# Fitting a nanobody to a DUF6626 family protein

The surface this nanobody covered was mostly helical, with exposed hydrophobic side chains running between a polar loop and a cluster of charged residues. It belonged to a DUF6626 family protein from Alteromonadales, and the sequence used may be a single domain of that protein.

Target sequence: MQLQDVYAQLKSMNLCKSKYQFSSEFLGMSKGYYSSVVLTRNDKPSICVLSILEYTLKVLASANNGSKNMIAFGSQNKLLWLAEQVRFLIDENCRSRKRKVYSF

Starting nanobody, 122 residues: QVQLQESGGGSVQAGGSLTLSCAASGYIFSKSSIGWFRQAPGKENEGVAAIYSYRGETTYADSVKGRFTISRDNAKDTVYLRMNSLKPEDTAIYYCASVSPNPETGEQDFYWGQGTQVTVSS

The two are predicted to dock like this:
């Protein structure tokens, strides 16, 4: 799963309405970051940006009290699953950095 | 085919305890999240407790916090709901539900058990 898939899922859940909101509220960056840096320049987000996204998804999941009803259960499960996918992206980046450190 | 089977229901006096079990078959249990729901006579279905596949996160309805505990045993493919300090208001049919996102689409597959009756007399 790529960052663009995370954005699409949040939008389909009505939890994120725009790329500007995604940049600022989910990635902790300037409003244009997702559009310019990620989509146009195809730069990969830093581990720090991805960690902010993972944290934000977990906070949002906790706000949905998943034991209220079946809809809330499903929503909290999906948000936690998205956080897990972001963790996978972080781990891939860490493995790449670890190889560079160990090459000396 | 996914199947969920509840057990452990019965009748108990107020203040008593019961433990419900939700046993799963036919899928990868460790990747599933499990929720307990209940329906009292003449009332709508409500959530009770949930345990998620991601890091074992748990949630509880406000009405059961401090009295009920949800736990998971992946070796037995079973989720437990330990219910202490039971009240007549806890009388209901208790259902377990299972969900996991499809890894290719992100769509969620939901499965329900048949239910088990819990009756708490005053």

All the structures and binding effects here were computed, not measured. Numbering runs sequentially along each chain and follows no antibody scheme.

At the start, the binder's framework covered the target's N69, M70 and F73. CDR2 lay along the target's helix from F73 to E84, while CDR3 reached M70, G74, N77, K78 and W81. In each trial, a script made two substitutions in the parent sequence, meaning the best design up to that point.

## CDR2 and the rim of the site

Under E57I/G106M, the binder's predicted affinity moved upward. In CDR2, I57 rested on the target's L80 as the glutamate had, offering a nonpolar partner for a leucine. The bigger change in contacts came in CDR3, where G106 had only grazed the target's K78 and W81. M106 reached the target's M1, Q9 and W81, and its backbone hydrogen-bonded to K78. A flexible, greasy side chain plausibly suited that patch, though either substitution could have supplied the gain. Both entered the parent sequence.

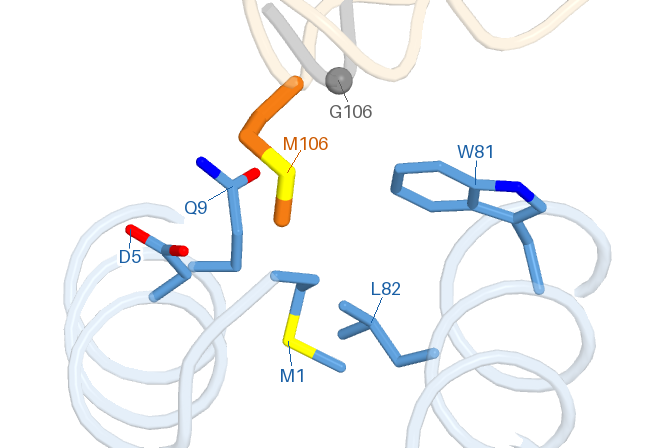
G106M near the target's M1, Q9 and W81, with the old side chain in gray, the new one in orange and target residues in blue. Only one of the repeated predictions is pictured each time, with dashes for its possible hydrogen bonds; the text counts only contacts that most of the models share.

Here's what G35F/T59R did in the next trial: it sharply lowered predicted affinity. The binder's G35, in CDR1, had sat just at the edge of the target's F73, and T59, in CDR2, had hydrogen-bonded to the target's S67. The variant could not be placed reliably, so its contacts were unknown. Crowding was a possible cause, since both replacements were much larger.

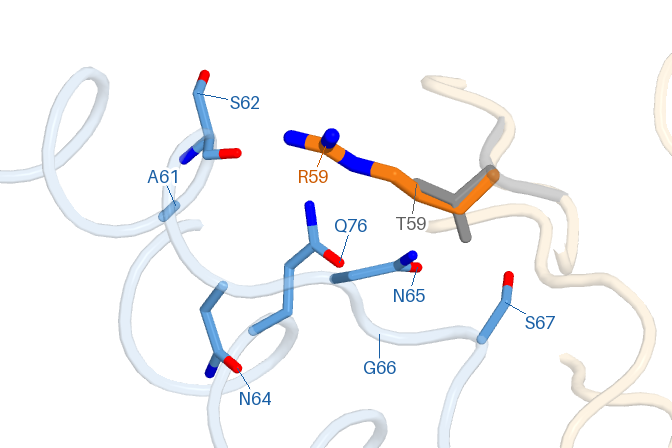
T59R near the target's N65, G66, S67 and Q76, with the variant laid onto the earlier design's pose.

The Y52W/Y54H variant's modelled affinity sank far below that of the parent sequence. The binder's Y52 had lain across the target's F73, Q76, N77 and L80, with a hydrogen bond to Q76. Tryptophan kept that packing and reached G66, but lost the bond. Next door in CDR2, H54 gained a hydrogen bond to the target's E84 and gave up the tyrosine's contact with K58. The binder's I57 also left L80, suggesting that the loop sat less snugly.

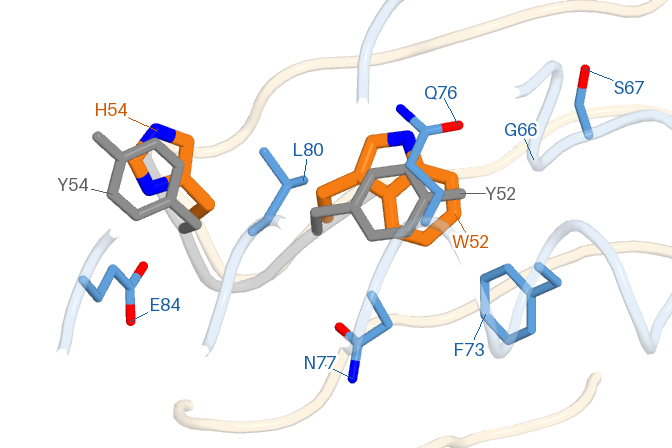
Y52W/Y54H among the target's F73, Q76, N77, L80 and E84.

Y52R/T59N seemed to hurt predicted binding badly. It put a flexible, charged side chain where a ring had covered the target's F73 and L80, and replaced the threonine that bonded to the target's S67. No dependable structure emerged to show which change mattered more.

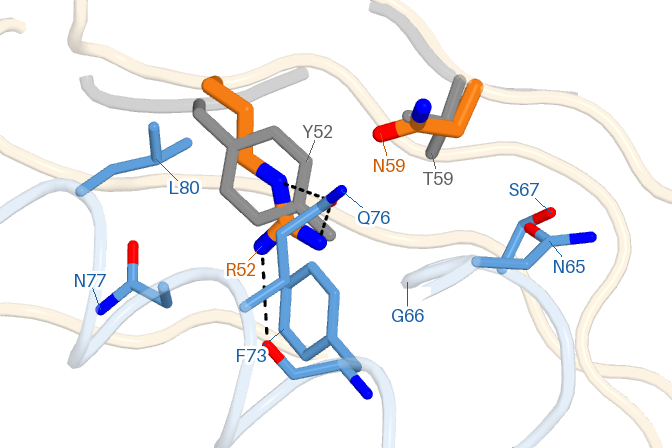
Y52R/T59N near the target's S67, F73, Q76 and L80.

## CDR2 along the helix and its charged patch

With A50S/R55Y, computed affinity went up. The binder's R55 had sat close to the target's K58, positive charge against positive charge. Y55 instead lay against the target's K58, A83 and E84, hydrogen-bonding to E54 and to the backbone of A83 and E84. Removing repulsion while adding a ring with a polar tip was a likely benefit. Also in CDR2, S50 kept alanine's contact with the target's F73 and added a backbone hydrogen bond to S67, so it may have contributed too. Both substitutions were carried forward.

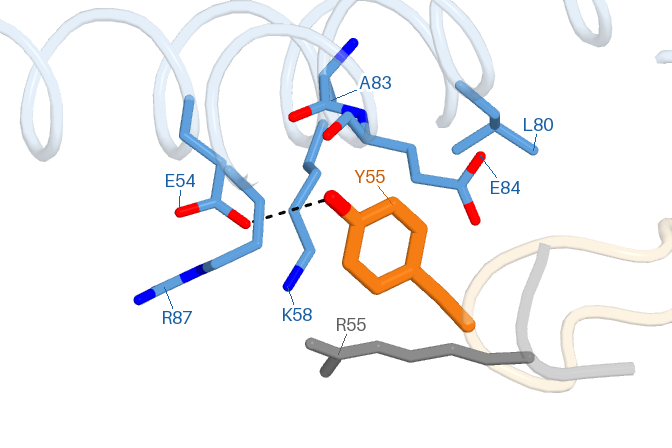
R55Y beside the target's E54, K58, A83 and E84.

The effect of S33N/Y52H was to lower expected affinity. In CDR1, S33 had touched the target's F73 and hydrogen-bonded to N77, and asparagine extended this network to Q76 and the backbone of F73. The binder's H52, however, held only L80 out of the tyrosine's broad footprint, and its neighbor Y54 slipped off the target's L80 and W81. The new polar contacts apparently did not make up for the lost packing.

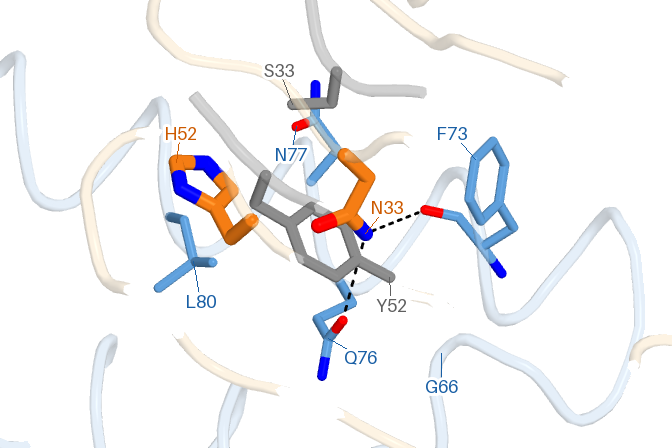
S33N/Y52H near the target's F73, Q76, N77 and L80.

Predicted affinity for Y52W/Y55E fell well short of the parent sequence. Tryptophan again covered the helix without bonding to the target's Q76. The binder's E55 might have paired with the target's K58, but it hardly reached the lysine, and the contacts Y55 had made with E54, A83 and E84 disappeared. With those acidic residues flanking K58, this patch may have suited a neutral side chain better than either charge.

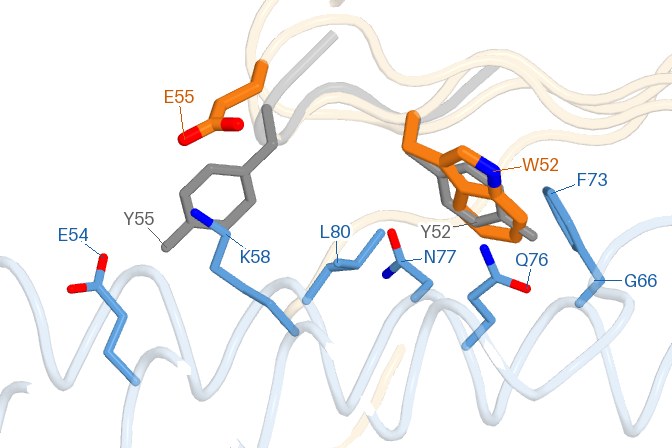
Y52W/Y55E near the target's E54, K58, F73, Q76 and L80.

Y52A/P103S looked very damaging to modelled binding. Alanine left the binder's position 52 with only a glancing contact on the target's L80. In CDR3, serine largely let go of the target's W81, which the proline had leaned on. The binder's Y55 also lost its hydrogen bonds to E54 and A83, so the disturbance seemed to spread along CDR2.

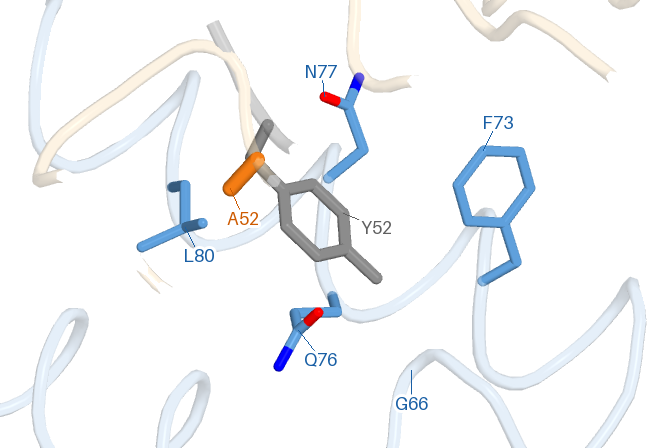
Y52A facing the target's F73, Q76, N77 and L80.

Under S33G/Y52I, predicted affinity dropped steeply. The binder's G33 kept a backbone hydrogen bond to the target's N77 but no longer touched F73. I52 still met Q76, N77 and L80, though it too missed F73 and could not bond to Q76. Together they uncovered part of the target's aromatic ring, which probably contributed to the loss.

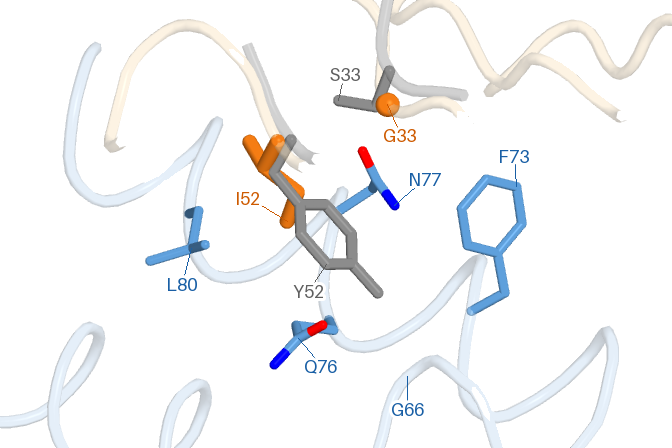
S33G/Y52I near the target's F73, Q76, N77 and L80.

## Around the target's S67, F73 and W81

Here's what G35S/T59V did: it left computed affinity about where it was. The binder's S35 made fuller contact with the target's F73 than glycine had. V59, close to threonine in shape, rested against the target's S67 without the old hydrogen bonds, while the binder's S50 and A61 picked up bonds to G66 and S67 respectively. Those gains may have offset the loss. The parent sequence stayed unchanged.

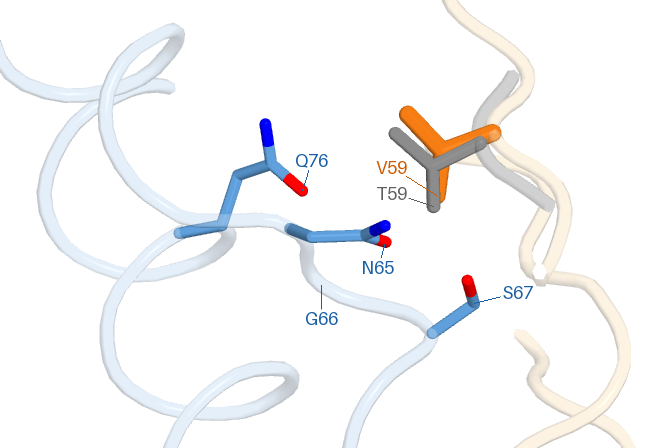
T59V beside the target's N65, G66, S67 and Q76.

The Y52I/V99S variant's expected affinity landed far below that of the parent sequence. This time I52 touched only the target's Q76 and L80. In CDR3, S99 kept valine's contacts with F73 and N77 and added a hydrogen bond to N77, and the binder's E107 formed a salt bridge with the target's K78. These additions apparently counted for less than the losses in CDR2, which included Y55's bonds to E54 and A83.

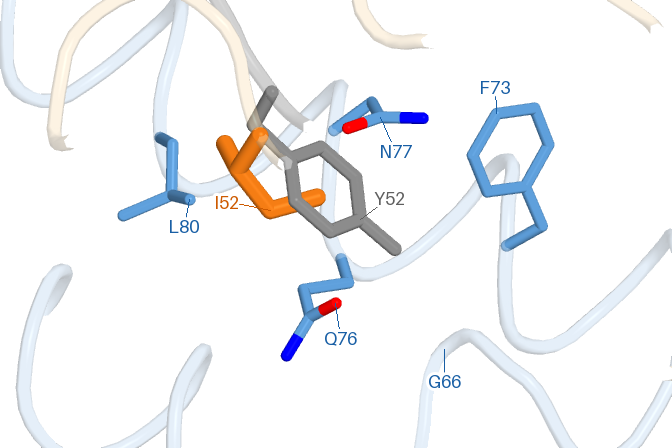
Y52I facing the target's F73, Q76, N77 and L80.

S50L/Y54F appeared to weaken predicted binding severely, and the model found no convincing arrangement for the complex. The binder's position 50 had held only small residues against the target's F73, so leucine may not have fitted. Phenylalanine removed just the hydroxyl from Y54, which had lain on the target's L80, W81 and E84, but its share of the loss could not be separated out.

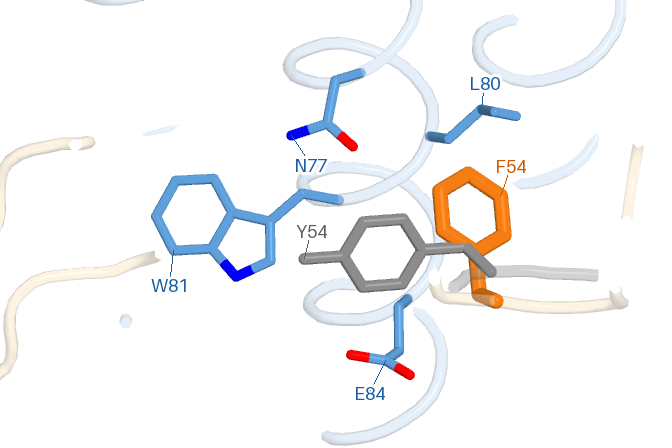
Y54F near the target's L80, W81 and E84, with the variant laid onto the earlier design's pose.

With I34Y/P101I, modelled affinity rose. In CDR3, P101 had touched the target's W81, and isoleucine kept that contact while extending to K78. A branched hydrophobic side chain could plausibly nestle between the tryptophan ring and the lysine's hydrocarbon stem. In CDR1, Y34 stayed as marginal to the target's F73 as isoleucine had been, so the contacts did not reveal its role. Both substitutions joined the parent sequence.

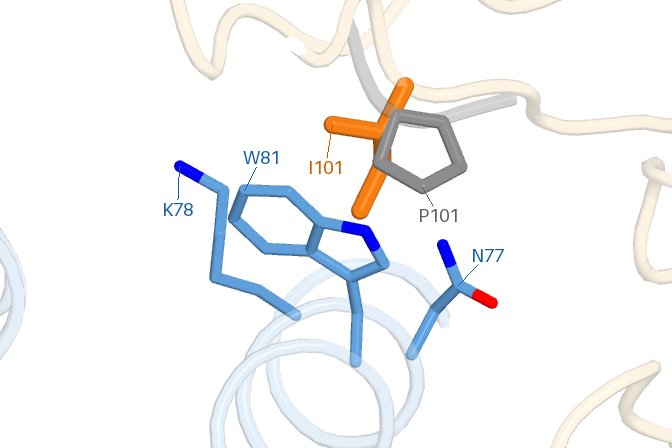
P101I beside the target's N77, K78 and W81.

## CDR2 and CDR3 across the helix

The effect of Y52G/V99A was a lower predicted affinity. The binder's G52 was nearly out of reach of the target's L80, and Y54 lost its hold on L80 and W81. A99 still touched the target's F73 and N77 and gained a backbone hydrogen bond to N77. Stripping away the tyrosine ring seemed the likelier cause of the decline.

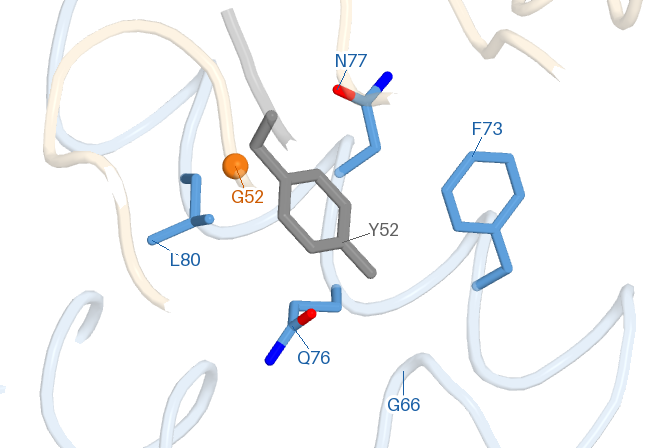
Y52G facing the target's F73, Q76, N77 and L80.

Computed affinity for Y52L/M106S came in below the parent sequence. The binder's L52 kept the target's N77 and L80 but lost F73 and Q76. S106 retained Q9, W81 and the backbone bond to K78, yet was too short for the target's M1 and D5, both of which methionine had been touching. Each substitution shrank the covered surface, and either could have been costly.

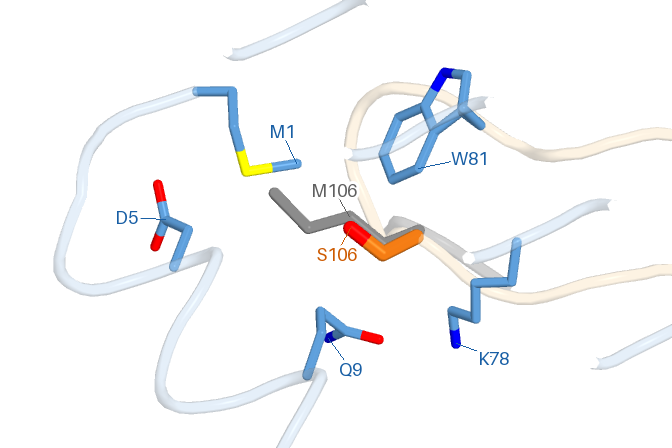
M106S near the target's M1, D5, Q9, K78 and W81.

Y52I/F110M seemed to hurt predicted binding. Here the binder's I52 did reach the target's F73, along with N77 and L80, but made no contact with Q76. In CDR3, M110 stayed on the target's M70 and traded phenylalanine's contact with G74 for one with F73. Flat rings may have fitted this helix face better than the aliphatic replacements.

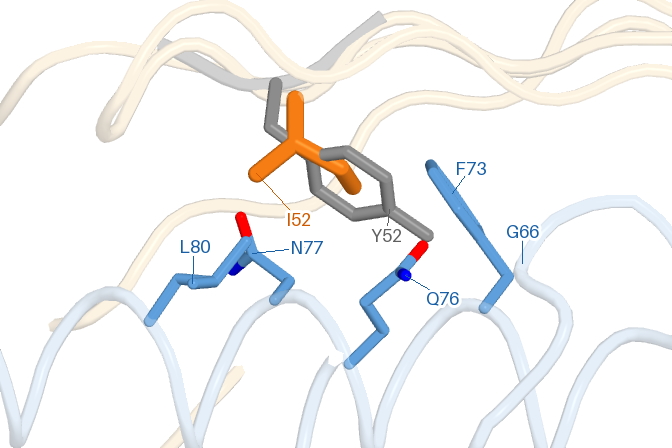
Y52I alongside the target's F73, Q76, N77 and L80.

Under T59L/V99F, expected affinity moved downward. The binder's L59 lost the hydrogen bonds to the target's S67 and, unlike the earlier valine, did not settle against that residue. F99 kept F73 but left N77 for M70 and G74, while the binder's F110 lost its own contact with G74. The new ring may have been competing for space that was already filled.

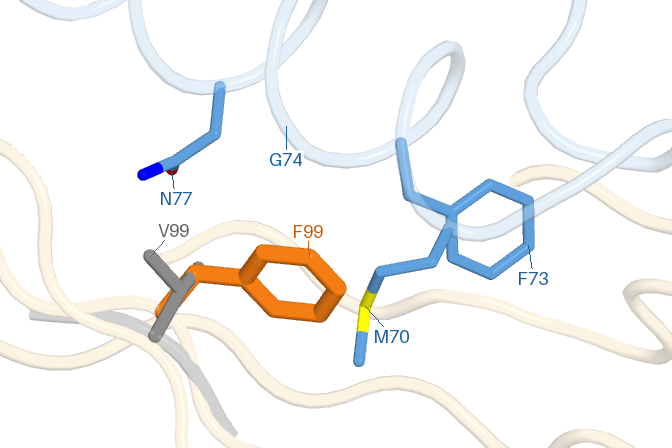
V99F near the target's M70, F73, G74 and N77.

## The whole interface

The best design overall carried I34Y/A50S/R55Y/E57I/P101I/M106 in place of the starting residues, the last of these from G106M. It was predicted to bind far better than the starting nanobody, and its interface was modelled with confidence.

Final sequence: QVQLQESGGGSVQAGGSLTLSCAASGYIFSKSSYGWFRQAPGKENEGVASIYSYYGITTYADSVKGRFTISRDNAKDTVYLRMNSLKPEDTAIYYCASVSINPETMEQDFYWGQGTQVTVSS

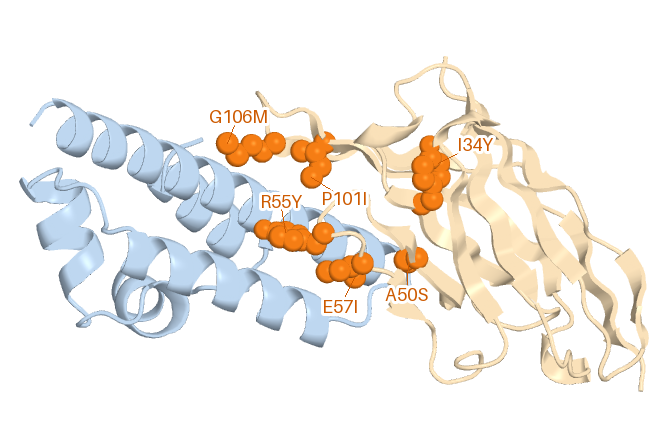
The final complex, with the target in pale blue, the binder in pale orange and the side chains that differ from the start as orange spheres.

The predictions favored broad coverage of the target's helix from M70 to E84. The binder's F37, F110 and W112 supplied aromatic packing around the target's M70, while S33, V99 and Q108 met N77. Tyrosine at binder position 52 spanned the target's F73 to L80 and hydrogen-bonded to Q76. Every variant that replaced it fared worse, although each also carried a second substitution.

Toward the edges, the favored designs had tyrosines at binder positions 54 and 55, the latter facing the target's mixed charges at E54, K58 and E84. They placed hydrophobic side chains at 57, against the target's L80, and at 101 and 106, around its W81. Small residues suited binder positions 35 and 50, and 59 accommodated a compact, branched threonine or valine. The predictions argued against charge at 55, against bulk at 35, 50, 59 and 99, and against giving up CDR2's aromatic packing for extra polar contacts.